The surface this binder covers is built largely from loops rich in charged side chains, beside a helical tryptophan and a few strand residues. It belongs to a bacterial DOMON-like domain-containing protein, and the sequence here may be a single domain of it.

Target sequence: MNVLSFSLQPFQGEEPGGDLKIEGTIGRRSDTLSIGYALLGNLSELALPAPAESPGRKDRLWEGTCLEFFLGIQNSGRYWEFNLSPAGHWNVYRFASYRKEMREEPAFASLPSRVRMEPGALRLSLDLGLGKIIPTGRAIEVAVGAVIRTVTGKTNHWALVHPGPRPDFHRRDGFTLSIPAG

Starting minibinder, 91 residues: SKEEREKRIKKELEKLMEELEKEFEKFLKEFKKGGTKKEAKKFLEKIGKEIEKFLKRVENKVSNSLFYHMDKLLYKLEGDFGSALSKALEN

The two are predicted to dock like this:
């Protein structure tokens, strides 16, 4: 089983709080994609929502601290954006190509994540059934990002790479992790 | 000042979104009378160009945080228009 490790980079010129590091892993086994994030550092400086009593699908999660990943089908403009709140809320959007034909992806009724808070660390993990959206035998390209809001109201944008002049997680040249077909 | 410029641009964003919503309401009313997939695609391309023009005009006048927020809101609005048109075509 191939598991890829990643580290996110803050956008150049933004002032990320304290000693924050955002790292994680992603891997595919059969039909299941597993992704995990670790936010390491002084978490008291971050605006982290409390666990929700009833986690569910919500719009505009990026307005607060939000972990994100994107799945693109190899040799296609089609991709999905996954938004994960530390509170447990989620959404999945489908796009036909760069920012075009955005709509909620109806294939998911739930997207349970596991969140653990430790001294100096927040960890979030998710297992995802790819068969709901990825055709059999198709490799995928992945982007990983995070919107981090501080308690003072500043927002920082973290990604695998920042290929453009502004934070833009949707750019396909930022989908730098390749996961071969099952 | 930078603060005053960003405040003005936020108001311009609100006005643009209101204008796009009014354009969509007018289009949807006629579209429900017998619109086609081709007409829906053409309308959404027009909206996308208006969004791109606004974002390009302001991209060097606002913080990365404000730009990211405006970008997400405008493309989400375009997506909502697309979803509504898709539902209308199912009839």
């Amino acid at each position: 089983m191939n598991v890829l490790s990643f580290s996110l980079q803050p956008f150049q010129g933004e002032e990320p709080g304290g000693d924050l590091k955002i790292e994680g892993t992603i891997g595919r086994r059969s039909d299941t994609l597993s992704i995990g994030y670790a936010l390491l550092g002084n978490l008291s400086e971050l605006a982290l929502p409390a666990p929700a009593e009833s986690p569910g699908r919500k719009d505009r999660l990026w307005e607060g601290t939000c972990l994100e990943f994107f799945l693109g089908i190899q040799n296609s403009g089609r991709y999905w954006e996954f938004n994960l709140s530390p509170a447990g809320h989620w959404n999945v959007y489908r796009f036909a190509s760069y920012r075009k034909e955005m709509r909620e992806e109806p294939a998911f009724a739930s997207l349970p994540s596991r969140v653990r808070m430790e001294p100096g660390a927040l960890r979030l993990s998710l297992d995802l059934g790819l068969g709901k959206i990825i055709p059999t035998g198709r490799a995928i390209e992945v982007a990983v990002g995070a919107v981090i809001r501080t308690v003072t109201g500043k927002t920082n944008h973290w990604a695998l790479v920042h290929p453009g002049p502004r934070p833009d997680f949707h750019r396909r040249d930022g989908f730098t992790l390749s996961i071969p077909a099952g | 000042s930078k603060e005053e410029r960003e405040k003005r641009i936020k108001k311009e964003l609100e006005k643009l979104m209101e204008e796009l919503e009014k354009e969509f309401e007018k289009f949807l009313k006629e579209f429900k009378k017998g619109g086609t997939k081709k007409e829906a695609k053409k309308f959404l391309e027009k909206i996308g160009k208006e969004i791109e023009k606004f974002l390009k005009r302001v991209e060097n006048k606002v913080s990365n945080s404000l730009f990211y927020h405006m970008d997400k809101l405008l493309y989400k609005l375009e997506g909502d228009f697309g979803s509504a048109l898709s539902k209308a075509l199912e009839n």

All structures and outcomes here are computed predictions, with no measured affinities behind them. Each round makes substitutions in the parent, the best design so far.

## Round 1

Q: What does K76M, in the binder's third helix, do?

A: The ranking hardly moves, and the parent stays. Lys76 forms a salt bridge with target Asp59. Methionine gives up that bridge and contact with target Tyr93 but reaches Arg60 and Trp62, so new packing may offset the lost charge pair.

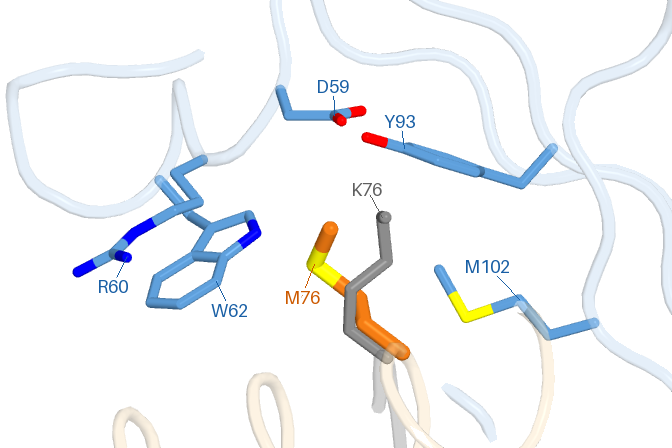
K76M near target Asp59 and Trp62, with the old side chain gray, the new one orange and target residues blue. Throughout, dashed lines are the polar contacts of just the one model drawn; the description keeps to bonds found in a majority of the models.

## Round 2

Q: How does S63D+Y75I+K76M fare?

A: The modelled interaction gets much stronger, making this the parent. In helix 3, Ile75 keeps tyrosine's contact with target Arg99 and adds Met102, while Met76 again reaches target Trp62. Binder loop residue 63 only grazes target Arg166, before and after, and binder Lys72 loses its bridge to target Glu68. Better nonpolar packing may contribute, but K76M alone is neutral and neither companion is tested separately.

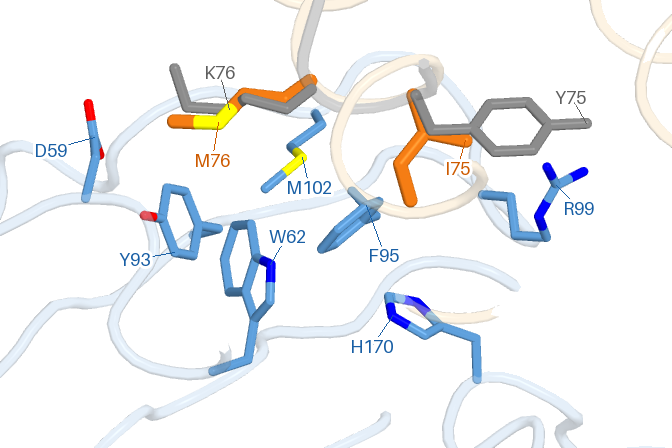
K76M and Y75I with target Trp62, Arg99 and Met102.

## Round 3

Q: What follows from G79F in helix 3?

A: It ranks far worse and is dropped. Gly79 sits lightly against target Met102 and Arg103. Phenylalanine presses on both and on Glu104, while binder Leu73 loses target Arg60. The ring may keep the helix from seating closely.

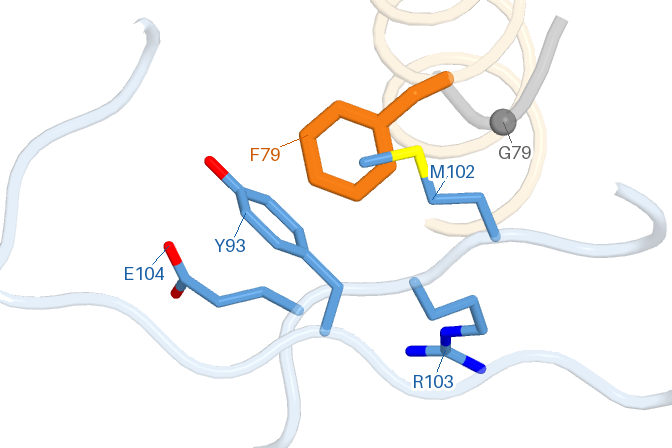
G79F beside target Met102, Arg103 and Glu104.

## Round 4

Q: Further along helix 3, what is the effect of S86E?

A: The design ranks better and becomes the parent. Serine's hydrogen bond to target Arg103 becomes a salt bridge, and pairing a carboxylate with the positive arginine is the likely benefit.

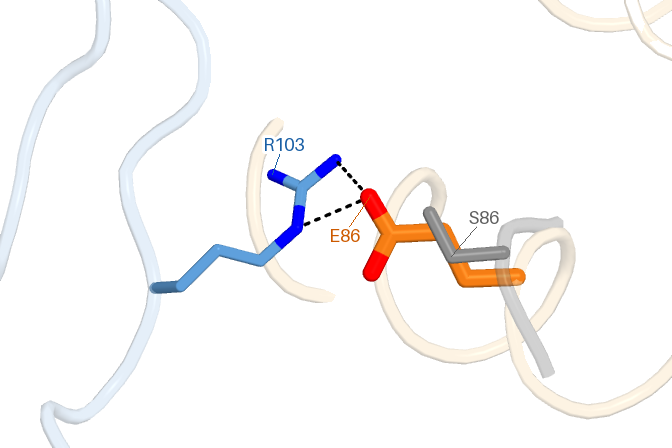
S86E with target Arg103.

## Round 5

Q: What happens with E52W+H69Y+K72I+G82Y, spanning helices 2 and 3?

A: The ranking is far worse, so the parent stands. In the parent, Glu52 and Lys72 pair with target Lys100 and Glu81 respectively, His69 rests on target Glu63, and Gly82 skims target Arg103. The variant cannot be placed reliably, so its contacts are unknown. Trading charge pairs for bulk is a plausible cause.

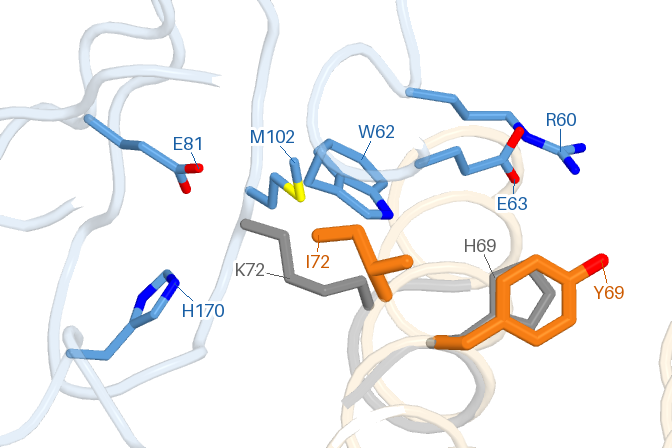
K72I and H69Y, overlaid on the parent's pose, near target Trp62, Glu63 and Glu81.

## Round 6

Q: How does N64I+S65Y+Y68R+K72E, early in helix 3, compare?

A: It ranks far worse and is discarded. The parent's Asn64 meets target Pro167, Ser65 lies near target Thr155, and Tyr68 nestles among target Trp62, Val147, His157 and Phe169. No dependable pose emerges for the variant. Arginine may suit that largely nonpolar pocket poorly, and Glu72 could repel target Glu81, the lysine's former partner.

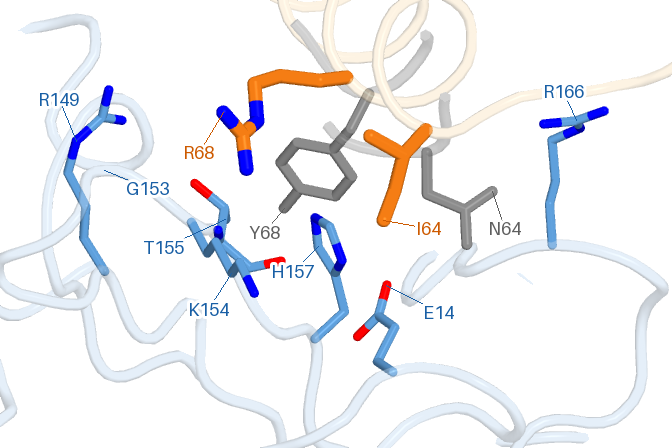
Y68R and N64I, overlaid on the parent's pose, near target Glu14, His157 and Arg166.

## Round 7

Q: Where does S65A+H69N+D71E+S83K, all in helix 3, land?

A: It ranks better, and all four substitutions carry forward. Ala65 and Lys83 settle against target Thr155 and Arg103 respectively, which the serines only brush. The longer Glu71 keeps the bridge to target Arg99 and adds packing, while Asn69 eases off target Glu63. Elsewhere, binder Glu78 gains a bridge to target Lys100, and Gly79 a backbone hydrogen bond to target Arg103. The gain may be shared among these adjustments.

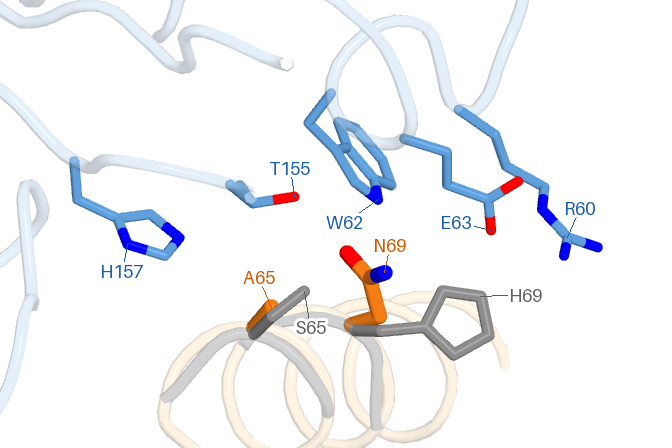
S65A and H69N with target Glu63, Thr155 and His157.

## Round 8

Q: What does F67G+K72R+I75L do to the same helix?

A: The modelled interaction gets much weaker, and the parent is kept. Glycine removes the ring lying against target Arg166. Arg72 still pairs with target Glu81 but lacks lysine's hydrogen bond to His170, and Leu75 loses target Met102. Any of these losses could matter, even those from conservative swaps.

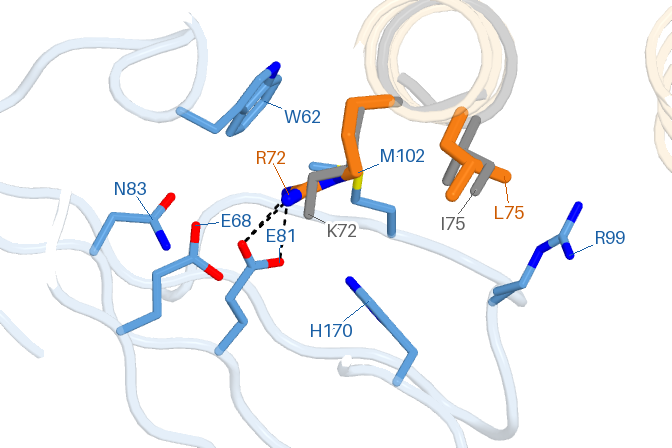
K72R and I75L among target Glu81, Arg99, Met102 and His170.

## Round 9

Q: K72N+I75Y+M76K restores two starting residues in helix 3. What results?

A: The ranking is about level, leaving the parent in place. Asn72 loses the links to target Glu81 and His170 but stays on Trp62 and hydrogen-bonds to Arg99. Tyr75 loses target Met102, while Lys76 trades target Trp62 for a bridge to Asp59. The new polar contacts may compensate, and the parent's residues here appear replaceable as a group.

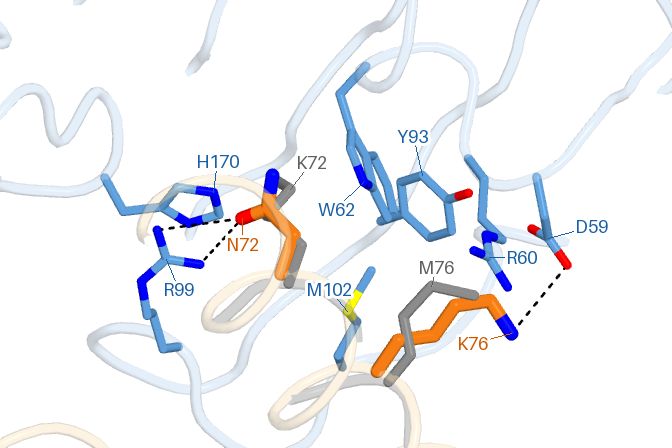
M76K and K72N with target Asp59, Trp62 and Arg99.

## Round 10

Q: How does E59D+M76F+E78Y perform?

A: It ranks far worse and is set aside. In helix 2, the binder's shorter Asp59 keeps its polar links to target Arg166 but no longer packs there. Tyr78 forfeits the bridge to target Lys100 and finds no stable partner. Phe76 adds target Tyr93, so an extra contact need not rescue a design.

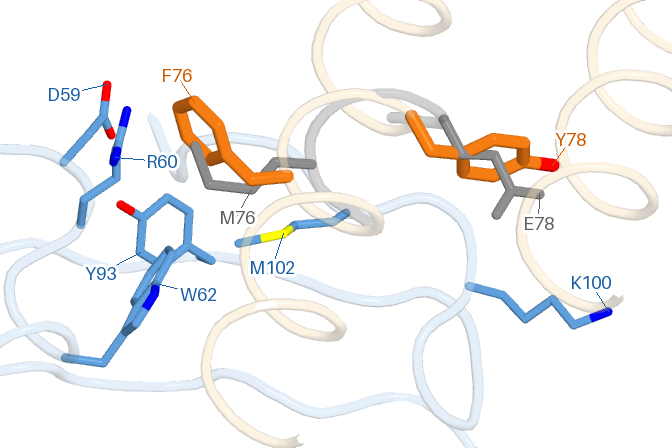
M76F and E78Y near target Tyr93, Lys100 and Met102.

## Round 11

Q: What comes of E59A+N60Y+E86R?

A: A much weaker modelled interaction results, and the parent stays. Ala59 lets go of target Arg166, and Arg86 of target Arg103, while binder loop residue 60 remains marginal. Removing the acidic partners of both arginines probably explains the drop.

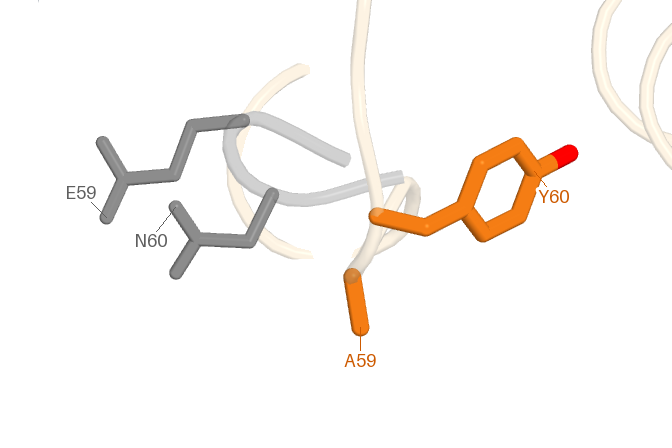
E59A and N60Y, with the parent overlaid on the variant's pose.

## Round 12

Q: What if G79Q places a polar side chain in helix 3?

A: The design ranks far worse and is not kept. Glutamine contacts target Met102, Arg103 and the Glu104 backbone, but glycine's backbone hydrogen bond to Arg103 disappears. Binder Ile75 also loses target Arg99, and Glu78 its bridge to target Lys100. Since phenylalanine fares badly too, size is the likelier problem than polarity.

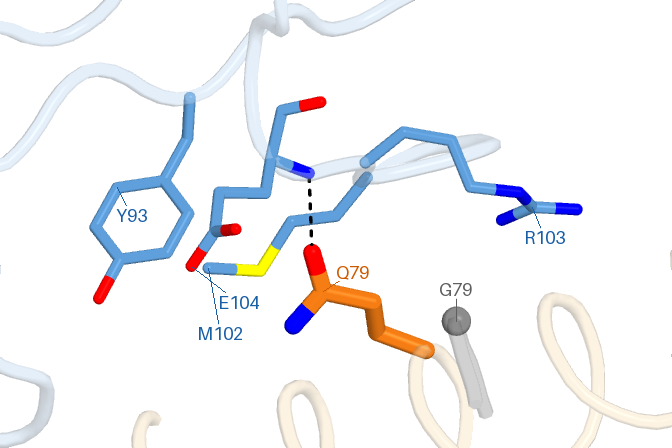
G79Q beside target Met102, Arg103 and Glu104.

## Round 13

Q: How does A65S+E71Q+M76F+K83S, along helix 3, rank?

A: Worse than the parent, which is retained. The serines loosen contact with target Thr155 and Arg103, and Gln71 holds target Arg99 by a hydrogen bond instead of a salt bridge. Phe76 covers more surface, but binder Tyr68 loses target Trp62 and Glu68. No single cause can be separated out.

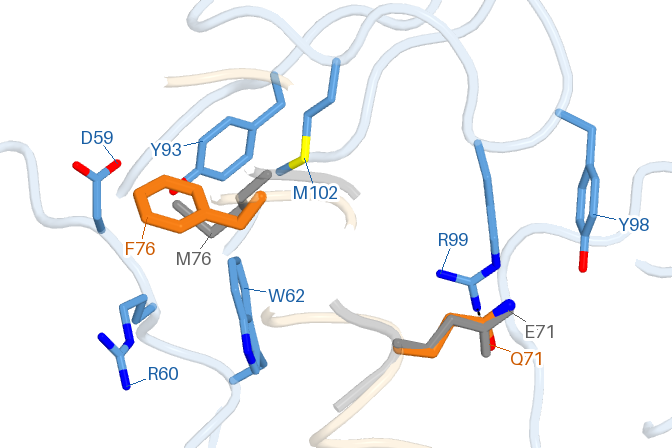
M76F and E71Q with target Trp62, Tyr93 and Arg99.

## Round 14

Q: What is the outcome of Y68Q+M76V+G82Y in helix 3?

A: The modelled interaction weakens sharply, so nothing is adopted. Gln68 keeps target His157 and reaches Pro167, but abandons Trp62, Val147, Phe169 and the hydrogen bond to target Glu68. Val76 loses target Asp59, and Tyr82 picks up target Glu101. Taking the ring out of its pocket is a likely cost, though it is not tested alone.

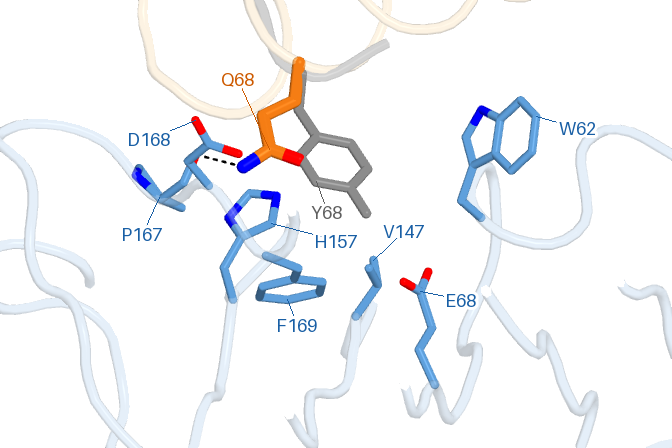
Y68Q among target Trp62, Val147, His157 and Phe169.

## Round 15

Q: Near the start of helix 3, what does A65T change?

A: It ranks worse, and alanine stays. Both residues lie against target Thr155, so that contact does not explain the result. Binder Tyr68 loses its hydrogen bond to target Glu68, Glu78 loses its bridge to target Lys100, and Glu71 nears the like-charged target Asp168. The branched side chain may nudge the helix.

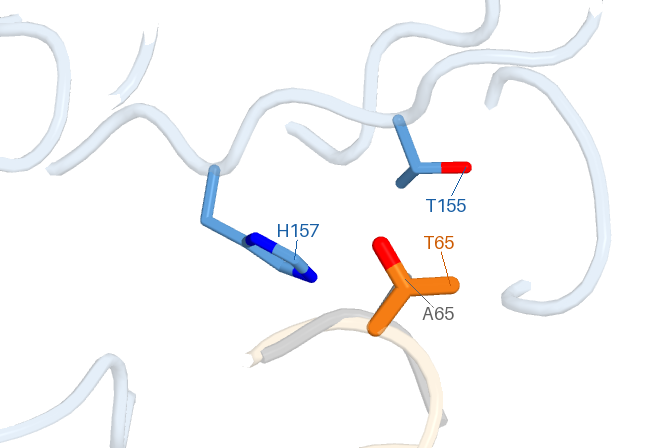
A65T with target Thr155 and His157.

## Round 16

Q: What does N60K+A65S+M76K+K83L produce?

A: The modelled interaction gets weaker, and the parent remains. Loop residue Lys60 hardly reaches target Arg166, while Ser65 and Leu83 preserve contact with target Thr155 and Arg103 respectively. Lys76 exchanges target Trp62 for a bridge to Asp59, a trade that is neutral in round 1. The contacts offer no clear explanation.

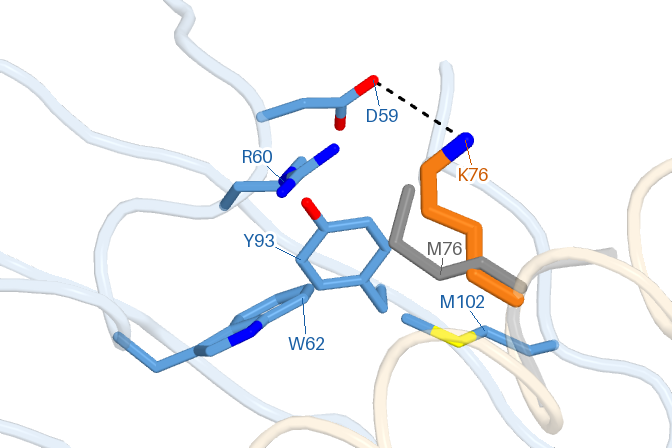
M76K near target Asp59, Trp62 and Met102.

## The resulting design

The best design comes from round 7. It carries S63D+S65A+H69N+D71E+Y75I+K76M+S83K+S86E, ranks far better than the start and has a confidently predicted interface.

Final sequence: SKEEREKRIKKELEKLMEELEKEFEKFLKEFKKGGTKKEAKKFLEKIGKEIEKFLKRVENKVDNALFYNMEKLLIMLEGDFGKALEKALEN

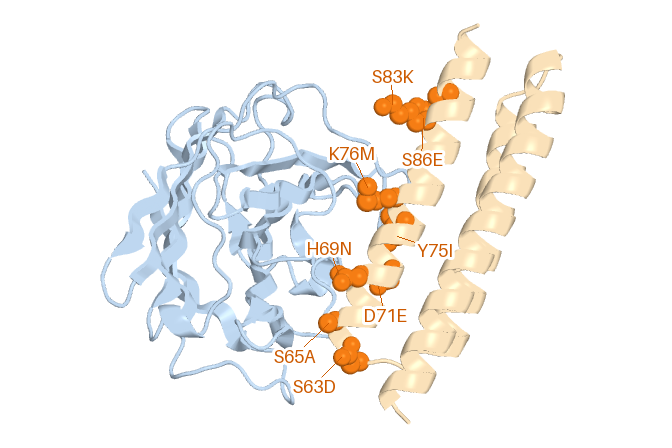
The whole final complex, with the target pale blue, the binder pale orange and side chains that differ from the start as orange spheres.

## What this target wants

The predictions favor a helix with a well-packed center and acidic side chains facing the target's basic loops. Binder Glu59, Glu71, Glu78 and Glu86 pair with target Arg166, Arg99, Lys100 and Arg103 respectively, although only Glu86 shows its benefit in isolation.

They also favor aromatic residues at binder positions 67, against target Arg166, and 68, in the pocket by target Trp62 and Phe169, judging from combined substitutions. Binder Lys72 bridges to target Glu81, and Ile75 and Met76 cover target Met102, but asparagine, tyrosine and lysine together do about as well at those three positions.

Where the helix runs close to the target, small residues rank best: alanine at binder position 65 and glycine at 79. The changes to avoid, on these predictions, are stripping the acidic partners, removing the rings at 67 and 68, and adding bulk at 79, even when it makes new contacts.